We start with a nanobody modelled against an N-acetyltransferase domain-containing protein from Deinococcus. Its CDR2 and nearby framework run along a target strand and lean against a helix.

Target: MYVGFLASTQGGEVVAGAGLLVLEWGPSRGDPQPYRARVVNIWTHPDWRRQGLAREGVLACLDAARQRGVTRLSLGTTAAAQGLYASLGFRGSATEMTLVL

Starting binder: QVQLQESGGGLVQAGGSLRLSCAASERLSDDYKMGWFRQAPGREREFLAQIRLINGISYYAESVKDRTTISRDNAKNTVYLEMNNLNADDTGIYFCAARRLGSRYFDSGYDYWGQGTQVTVSS

In silico complex, binder last:
């Protein structure tokens, strides 16, 4: 399930976005609720950066996850965005592995 | 202490439109945002839209963005929600909320909440 958010100026121009992918994961040790979520599609138009739009988009995603009882979230980050996500309580992990096919 | 009062709810025909108002009991500073949520019986509360009071930049739930507009009236400390092409799934209690920009508190995502106004969409 995908939950999306879009930011617009007064003139109707879309200038930022955020998304939450909610996954049916199944219960795990220490977490009986069956859902996990991934924050995706965080972007801000270059001319609108540094005005907190990405932060508000991520906060909307976290609220949507909390309303659904999700207790575990993840995301991928660029080096430039790590400070934002750390300020929101995200922590890095060395245990995630990826494969390109 | 800011108090928020929603108005404009009631019975609406399917395919119709709603216009809700939220009046703040006092002027909010420019570093506030105001937003609209809704909750249908037995369902989770759903974010609809929010607006920054200083410059009108808005966030929308993508699922409703094409038929939803949030706006403000600076003179009256009031924000509005317009939603078109209503259907039965739009039935629920609509809540106004306000918060200062830049908050980190997810459980209290908005600082102030109205009591809600019922919107019922009939077929």
């Amino acid at each position: 399930m995908y939950v999306g958010f879009l930011a617009s100026t007064q003139g109707g121009e879309v200038v930022a976005g955020a998304g939450l992918l909610v996954l049916e994961w199944g219960p795990s040790r220490g977490d009986p609720q069956p859902y996990r979520a991934r924050v995706v599609n965080i972007w801000t138009h270059p001319d609108w950066r540094r005005q907190g739009l990405a932060r508000e988009g991520v906060l909307a995603c976290l609220d949507a996850a909390r309303q659904r009882g999700v207790t575990r979230l993840s995301l991928g980050t660029t080096a430039a965005a790590q400070g934002l996500y750390a300020s929101l309580g995200f922590r890095g992990s060395a245990t995630e592995m990826t494969l390109v096919l | 202490q800011v108090q928020l009062q929603e108005s404009g709810g009631g019975l609406v025909q399917a395919g119709g439109s709603l216009r809700l108002s939220c009046a703040a009991s006092e002027r909010l500073s420019d570093d506030y945002k105001m937003g609209w949520f809704r909750q249908a019986p037995g369902r989770e509360r759903e974010f609809l839209a929010q607006i920054r009071l200083i410059n009108g930049i808005s966030y929308y739930a993508e699922s409703v963005k094409d038929r939803t507009t949030i706006s403000r009236d600076n003179a009256k400390n009031t924000v509005y929600l317009e939603m078109n092409n209503l259907n039965a799934d739009d039935t629920g209690i609509y809540f106004c909320a306000a918060r200062r920009l830049g908050s980190r508190y997810f459980d209290s995502g908005y600082d102030y909440w109205g009591q809600g106004t019922q919107v019922t969409v009939s077929s």

Numbering is sequential along each chain, without antibody conventions. All structures and binding effects here are computer predictions, not laboratory measurements.

Binder S58, Y60 and E62 pair backbone to backbone with target S8, L6 and G4. Binder Y59 packs against target F5, L6, A7, L53, E56 and G57 and hydrogen-bonds to the L53 backbone, while binder Q50 and R52 engage target E56.

## Asparagine at 59

Should the mutant with I57->T, Y59->N, S103->L and F106->Y be predicted to bind worse? Yes, far worse. The model cannot place it reliably. Asparagine probably cannot fill the tyrosine's space between strand and helix, though binder I57's packing on target W48 is also at stake.

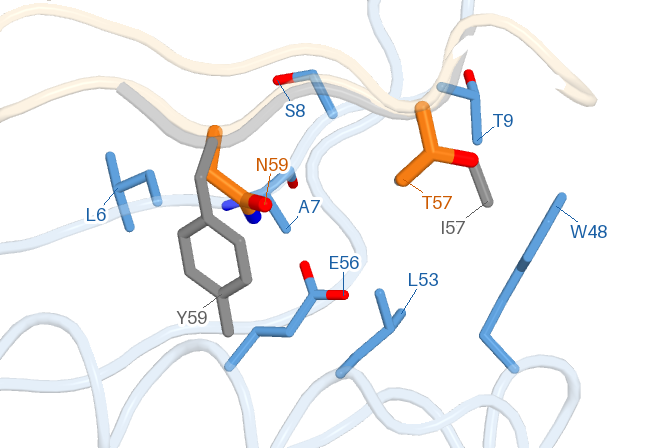
Y59->N and I57->T overlaid on the earlier pose near target L6, W48 and L53, with old side chains gray, new ones orange and target residues blue. Throughout, dashed lines are the polar contacts of just the one model drawn; the discussion ignores those that don't recur across predictions.

## Lysine at 59

What do G56->S and Y59->K do to predicted binding strength? It falls sharply, and no trustworthy pose emerges. Binder G56 only grazed the target, so suspicion falls on lysine, which brings charge to a largely nonpolar site.

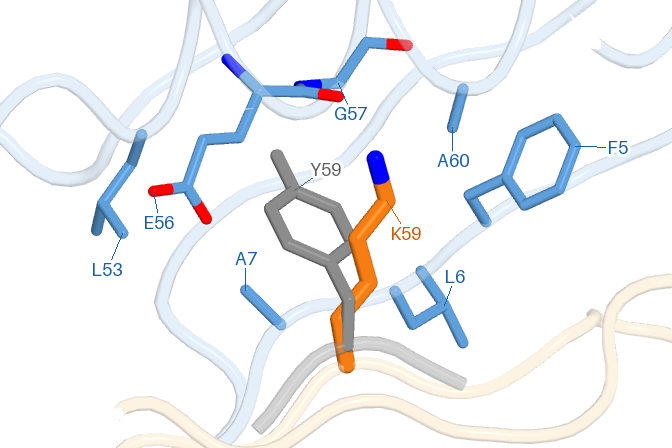
Y59->K overlaid on the earlier pose near target F5, L53 and E56.

## Glutamate at 59

Do K33->R, G56->F, Y59->E and R104->N make a better or worse predicted binder? A far worse one, with no dependable placement. Glutamate would replace the ring's packing with a negative charge beside target E56, a plausible cause.

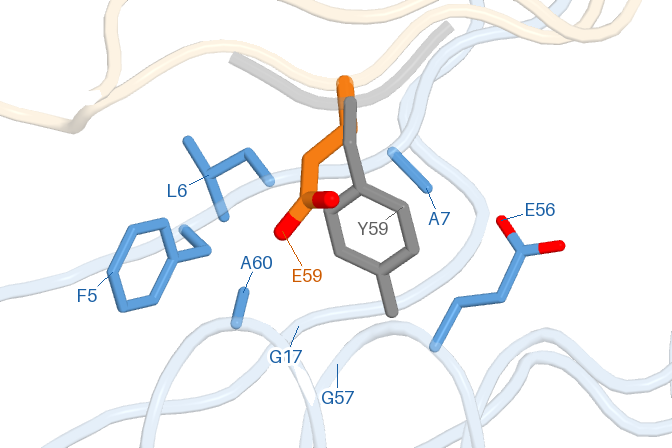
Y59->E overlaid on the earlier pose near target F5, A7 and E56.

## Histidine at 59

Is the target expected to be held less tightly after K33->R, R52->K, G56->Q and Y59->H? Yes, much less, and the pose is uncertain. Histidine's smaller ring may fall short of tyrosine's reach, although binder R52's salt bridge partner role changes hands too.

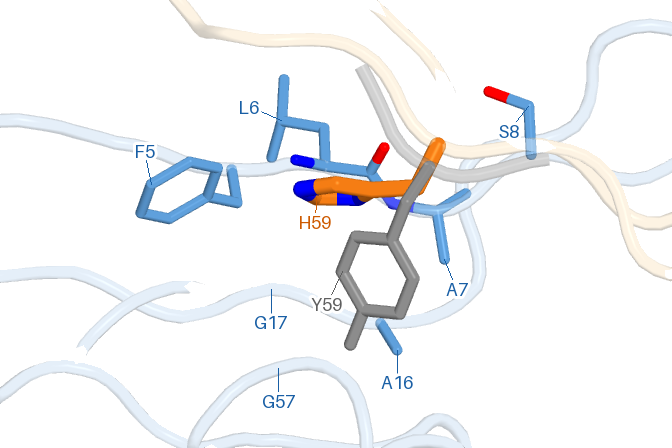
Y59->H overlaid on the earlier pose near target F5, A7 and G57.

## Isoleucine at 59

Should S58->R, Y59->I, L101->Q and R104->N give weaker predicted binding? Yes, weaker. Binder R58 keeps the backbone pairing and Q101 gains a hydrogen bond to target E56, but binder I59 packs only on target A7. Being nonpolar is apparently not enough.

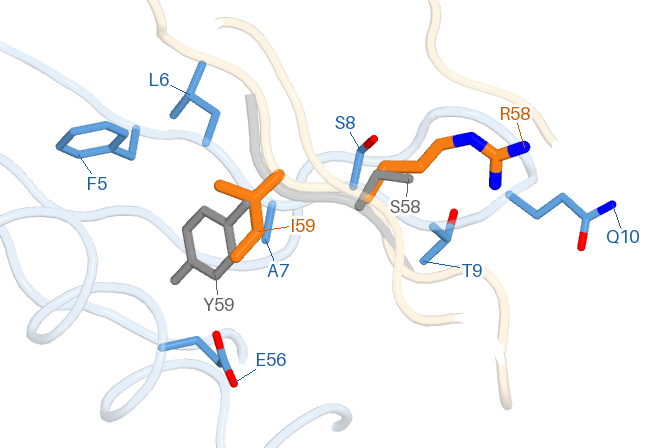
Y59->I and S58->R near target A7, S8 and Q10.

## Positions 55 and 59

How do N55->S and Y59->K affect computed binding? It weakens greatly, with no reliable pose. Binder N55 only brushed target Q10 and Q51, and the lysine now fares badly with different companions, which strengthens the case against it.

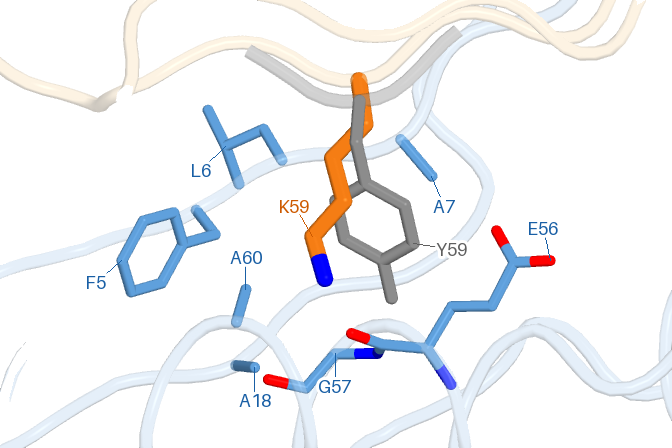
Y59->K overlaid on the earlier pose near target L6, E56 and G57.

## Valine at 57, asparagine at 59

Is the predicted binder better or worse with R52->K, I57->V, Y59->N and F106->L? Far worse, and it cannot be placed with confidence. The other mutations are fairly conservative, so losing the tyrosine's packing is the likeliest explanation.

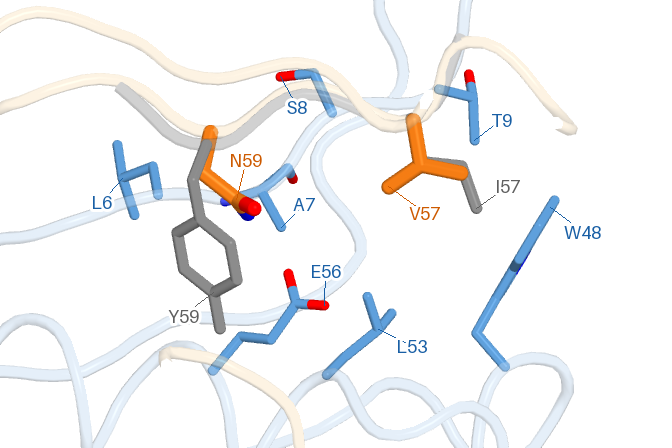
Y59->N and I57->V overlaid on the earlier pose near target L6, W48 and L53.

## Positive charges in CDR2

Do R52->K and N55->R loosen the predicted hold? Yes, they do. Binder K52 keeps the salt bridge to target E56, and the new arginine takes over the hydrogen bond to target Q51's backbone. However, binder Q50 loses E56 and binder Y59 loses target F5 and L6, suggesting a less snug fit.

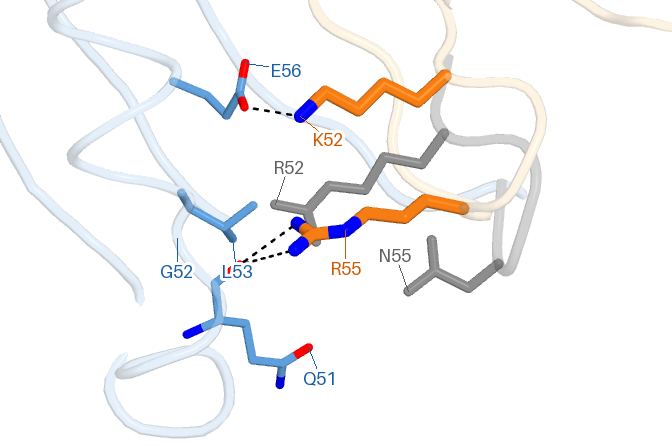
R52->K and N55->R near target Q51 and E56.

## Histidine at 52

Should R52->H, G56->A, S58->N and R104->S be expected to bind worse? Yes, worse. Histidine hydrogen-bonds to target E56 but gives up arginine's salt bridge and its bond to target Q51. A new backbone bond from binder A56 to target Q10 apparently does not compensate.

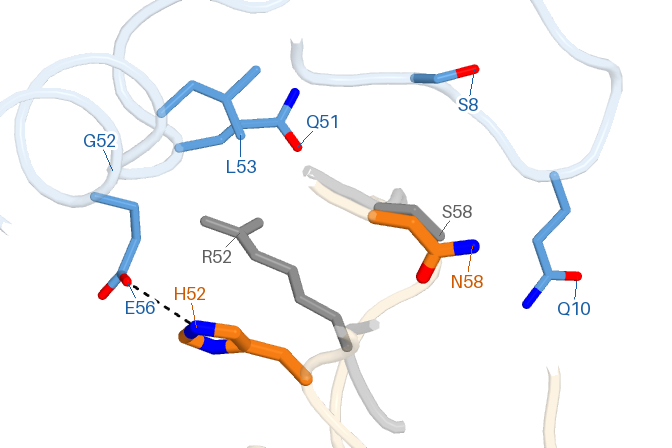
R52->H and S58->N near target S8, Q51 and E56.

## Threonines at 58 and 102

What happens to predicted binding with S58->T, L101->M, G102->T and R104->S? It drops steeply. Binder T58 keeps the pairing with target S8 and adds a hydrogen bond, while the mutated CDR3 positions make little contact before or after. The contacts do not explain this loss.

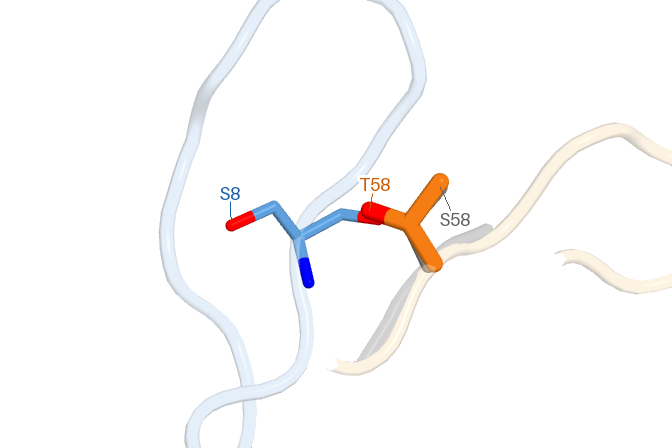
S58->T beside target S8.

## Tyrosine at 52, valine at 59

Do R52->Y, Y59->V, G102->R and R104->L yield a better or worse binder in the model? A much worse one, without a credible pose. Both the arginine that pairs with target E56 and the tyrosine that packs beside it are gone, and either loss could matter.

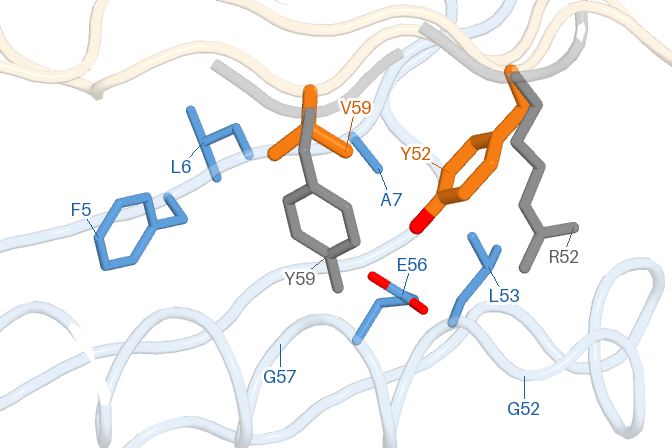
Y59->V and R52->Y overlaid on the earlier pose near target A7, L53 and E56.

## Glycine at 58, leucine at 106

Is the target predicted to be bound less tightly after S58->G and F106->L? No, about equally. Glycine still pairs with target S8, since that bond needs only backbone. Binder position 106 loses its packing on target L88 at no evident net cost. Neither mutation is kept.

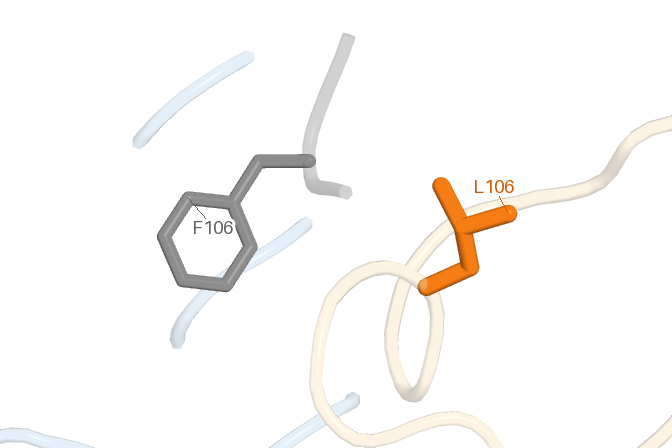
F106->L with the old binder overlaid on the new pose and no target residue close enough to draw.

## Positions 103 and 107

Should S103->T and D107->G bind worse in the prediction? No, about the same. Binder position 103 loses a glancing contact with target R55, G107 brushes target R66, and binder Y105 gains packing on target L59. The starting design remains the best design so far.

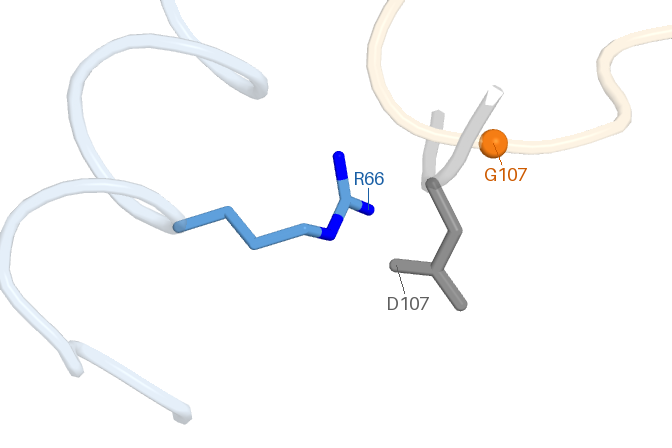
D107->G near target R66.

## Aspartate at 56, glycine at 106

How do G56->D and F106->G change the expected binding strength? It stays about level, and neither is carried forward. Binder D56 packs on target Q10, while G106 gives up target L88. The phenylalanine may be dispensable here, or the two effects may cancel.

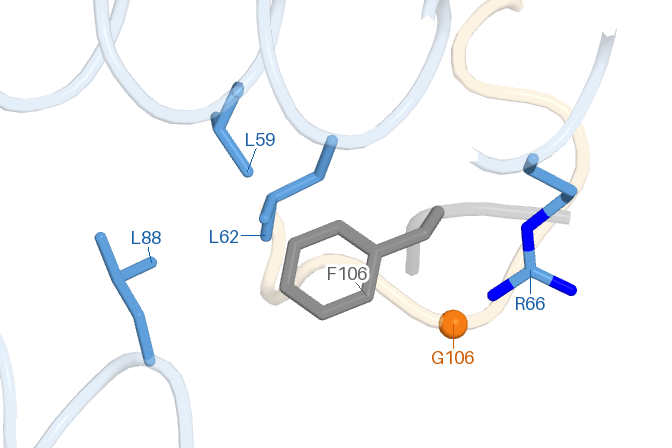
F106->G near target L62, R66 and L88.

## Negative charges at 55 and 104

Do N55->D and R104->E make a better or worse predicted binder? A better one, and it becomes the best design so far. Binder R104 grazed target R55, a like charge, whereas glutamate forms a salt bridge with it. Binder D55 only skims target Q10, so the charge reversal is the likelier contributor, though it is not tested alone.

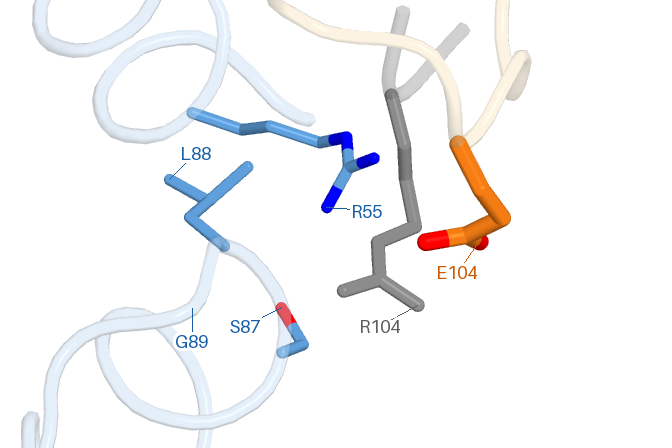
R104->E near target R55 and L88.

## Positions 33 and 50

Is the modelled grip looser after K33->H and Q50->P? Yes, far looser, with no convincing pose. In the best design so far, binder K33 forms a salt bridge with target E56 and binder Q50 hydrogen-bonds to it. Histidine is mostly uncharged, and proline cannot donate that bond and may distort the binder's strand.

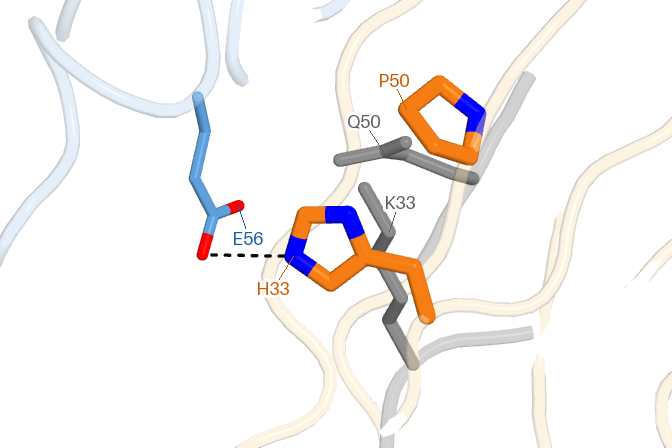
K33->H and Q50->P overlaid near target E56.

## Positions 54, 56, 103 and 110

Should I54->K, G56->D, S103->R and Y110->V be predicted to bind worse than the best design so far? No, better, and all four are kept. Binder D56 packs on target Q10, R103 grazes target E56 and L59, and K54 and V110 make no lasting contact. Binder L101 now packs on target E56, and the binder's G102 backbone hydrogen-bonds to target R55 and E56. CDR3 may be settling onto the helix, but no single mutation can be credited.

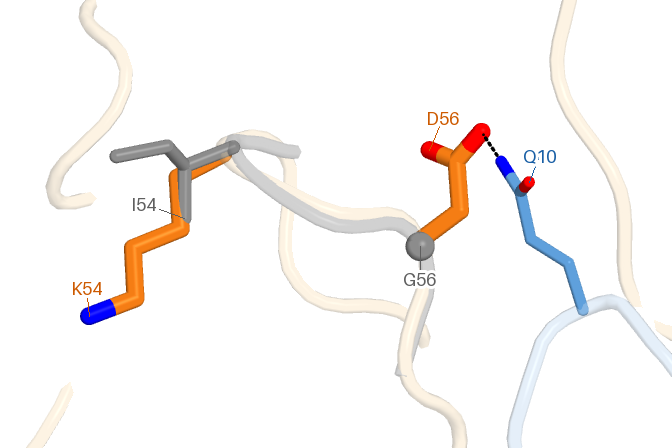
G56->D and I54->K, with target Q10.

## What the target wants

The best design overall carries I54->K, N55->D, G56->D, S103->R, R104->E and Y110->V. It has a confidently modelled interface and is predicted to bind far better than the start.

Final binder: QVQLQESGGGLVQAGGSLRLSCAASERLSDDYKMGWFRQAPGREREFLAQIRLKDDISYYAESVKDRTTISRDNAKNTVYLEMNNLNADDTGIYFCAARRLGREYFDSGVDYWGQGTQVTVSS

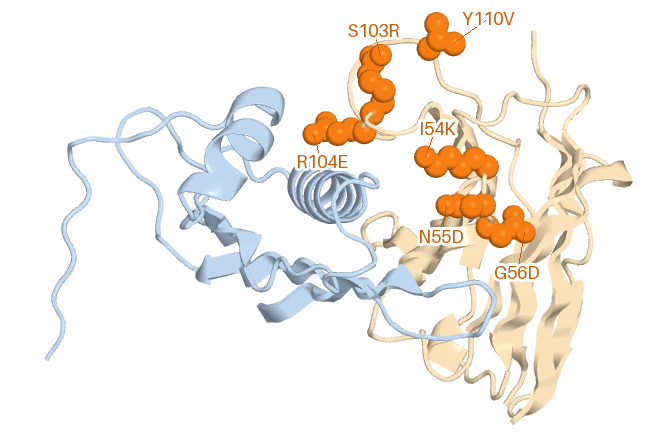
The final complex, with the target pale blue, the binder pale orange and side chains that differ from the start as orange spheres.

The predictions favor tyrosine at binder position 59, filling the space between strand and helix. Every mutant replacing it fares worse, though always alongside other mutations. They also favor backbone pairing through binder positions 58, 60 and 62, with nonpolar packing by binder F47 and I57 on target F5 and W48.

Around target E56, they favor positive charge and hydrogen-bond donors, supplied by binder K33 and Q50. Arginine stays at binder position 52, bonding to target Q51's backbone.

In CDR3, they favor glutamate at 104 facing the helix's arginines. In the final model its salt bridge is with target R66 rather than R55, despite the like charge of target D63 nearby. Binder G102, Y105 and F106 hold that helix through backbone hydrogen bonds.

The changes to avoid, by these predictions, are smaller or charged side chains at binder position 59, replacing R52, and stripping target E56 of its polar partners.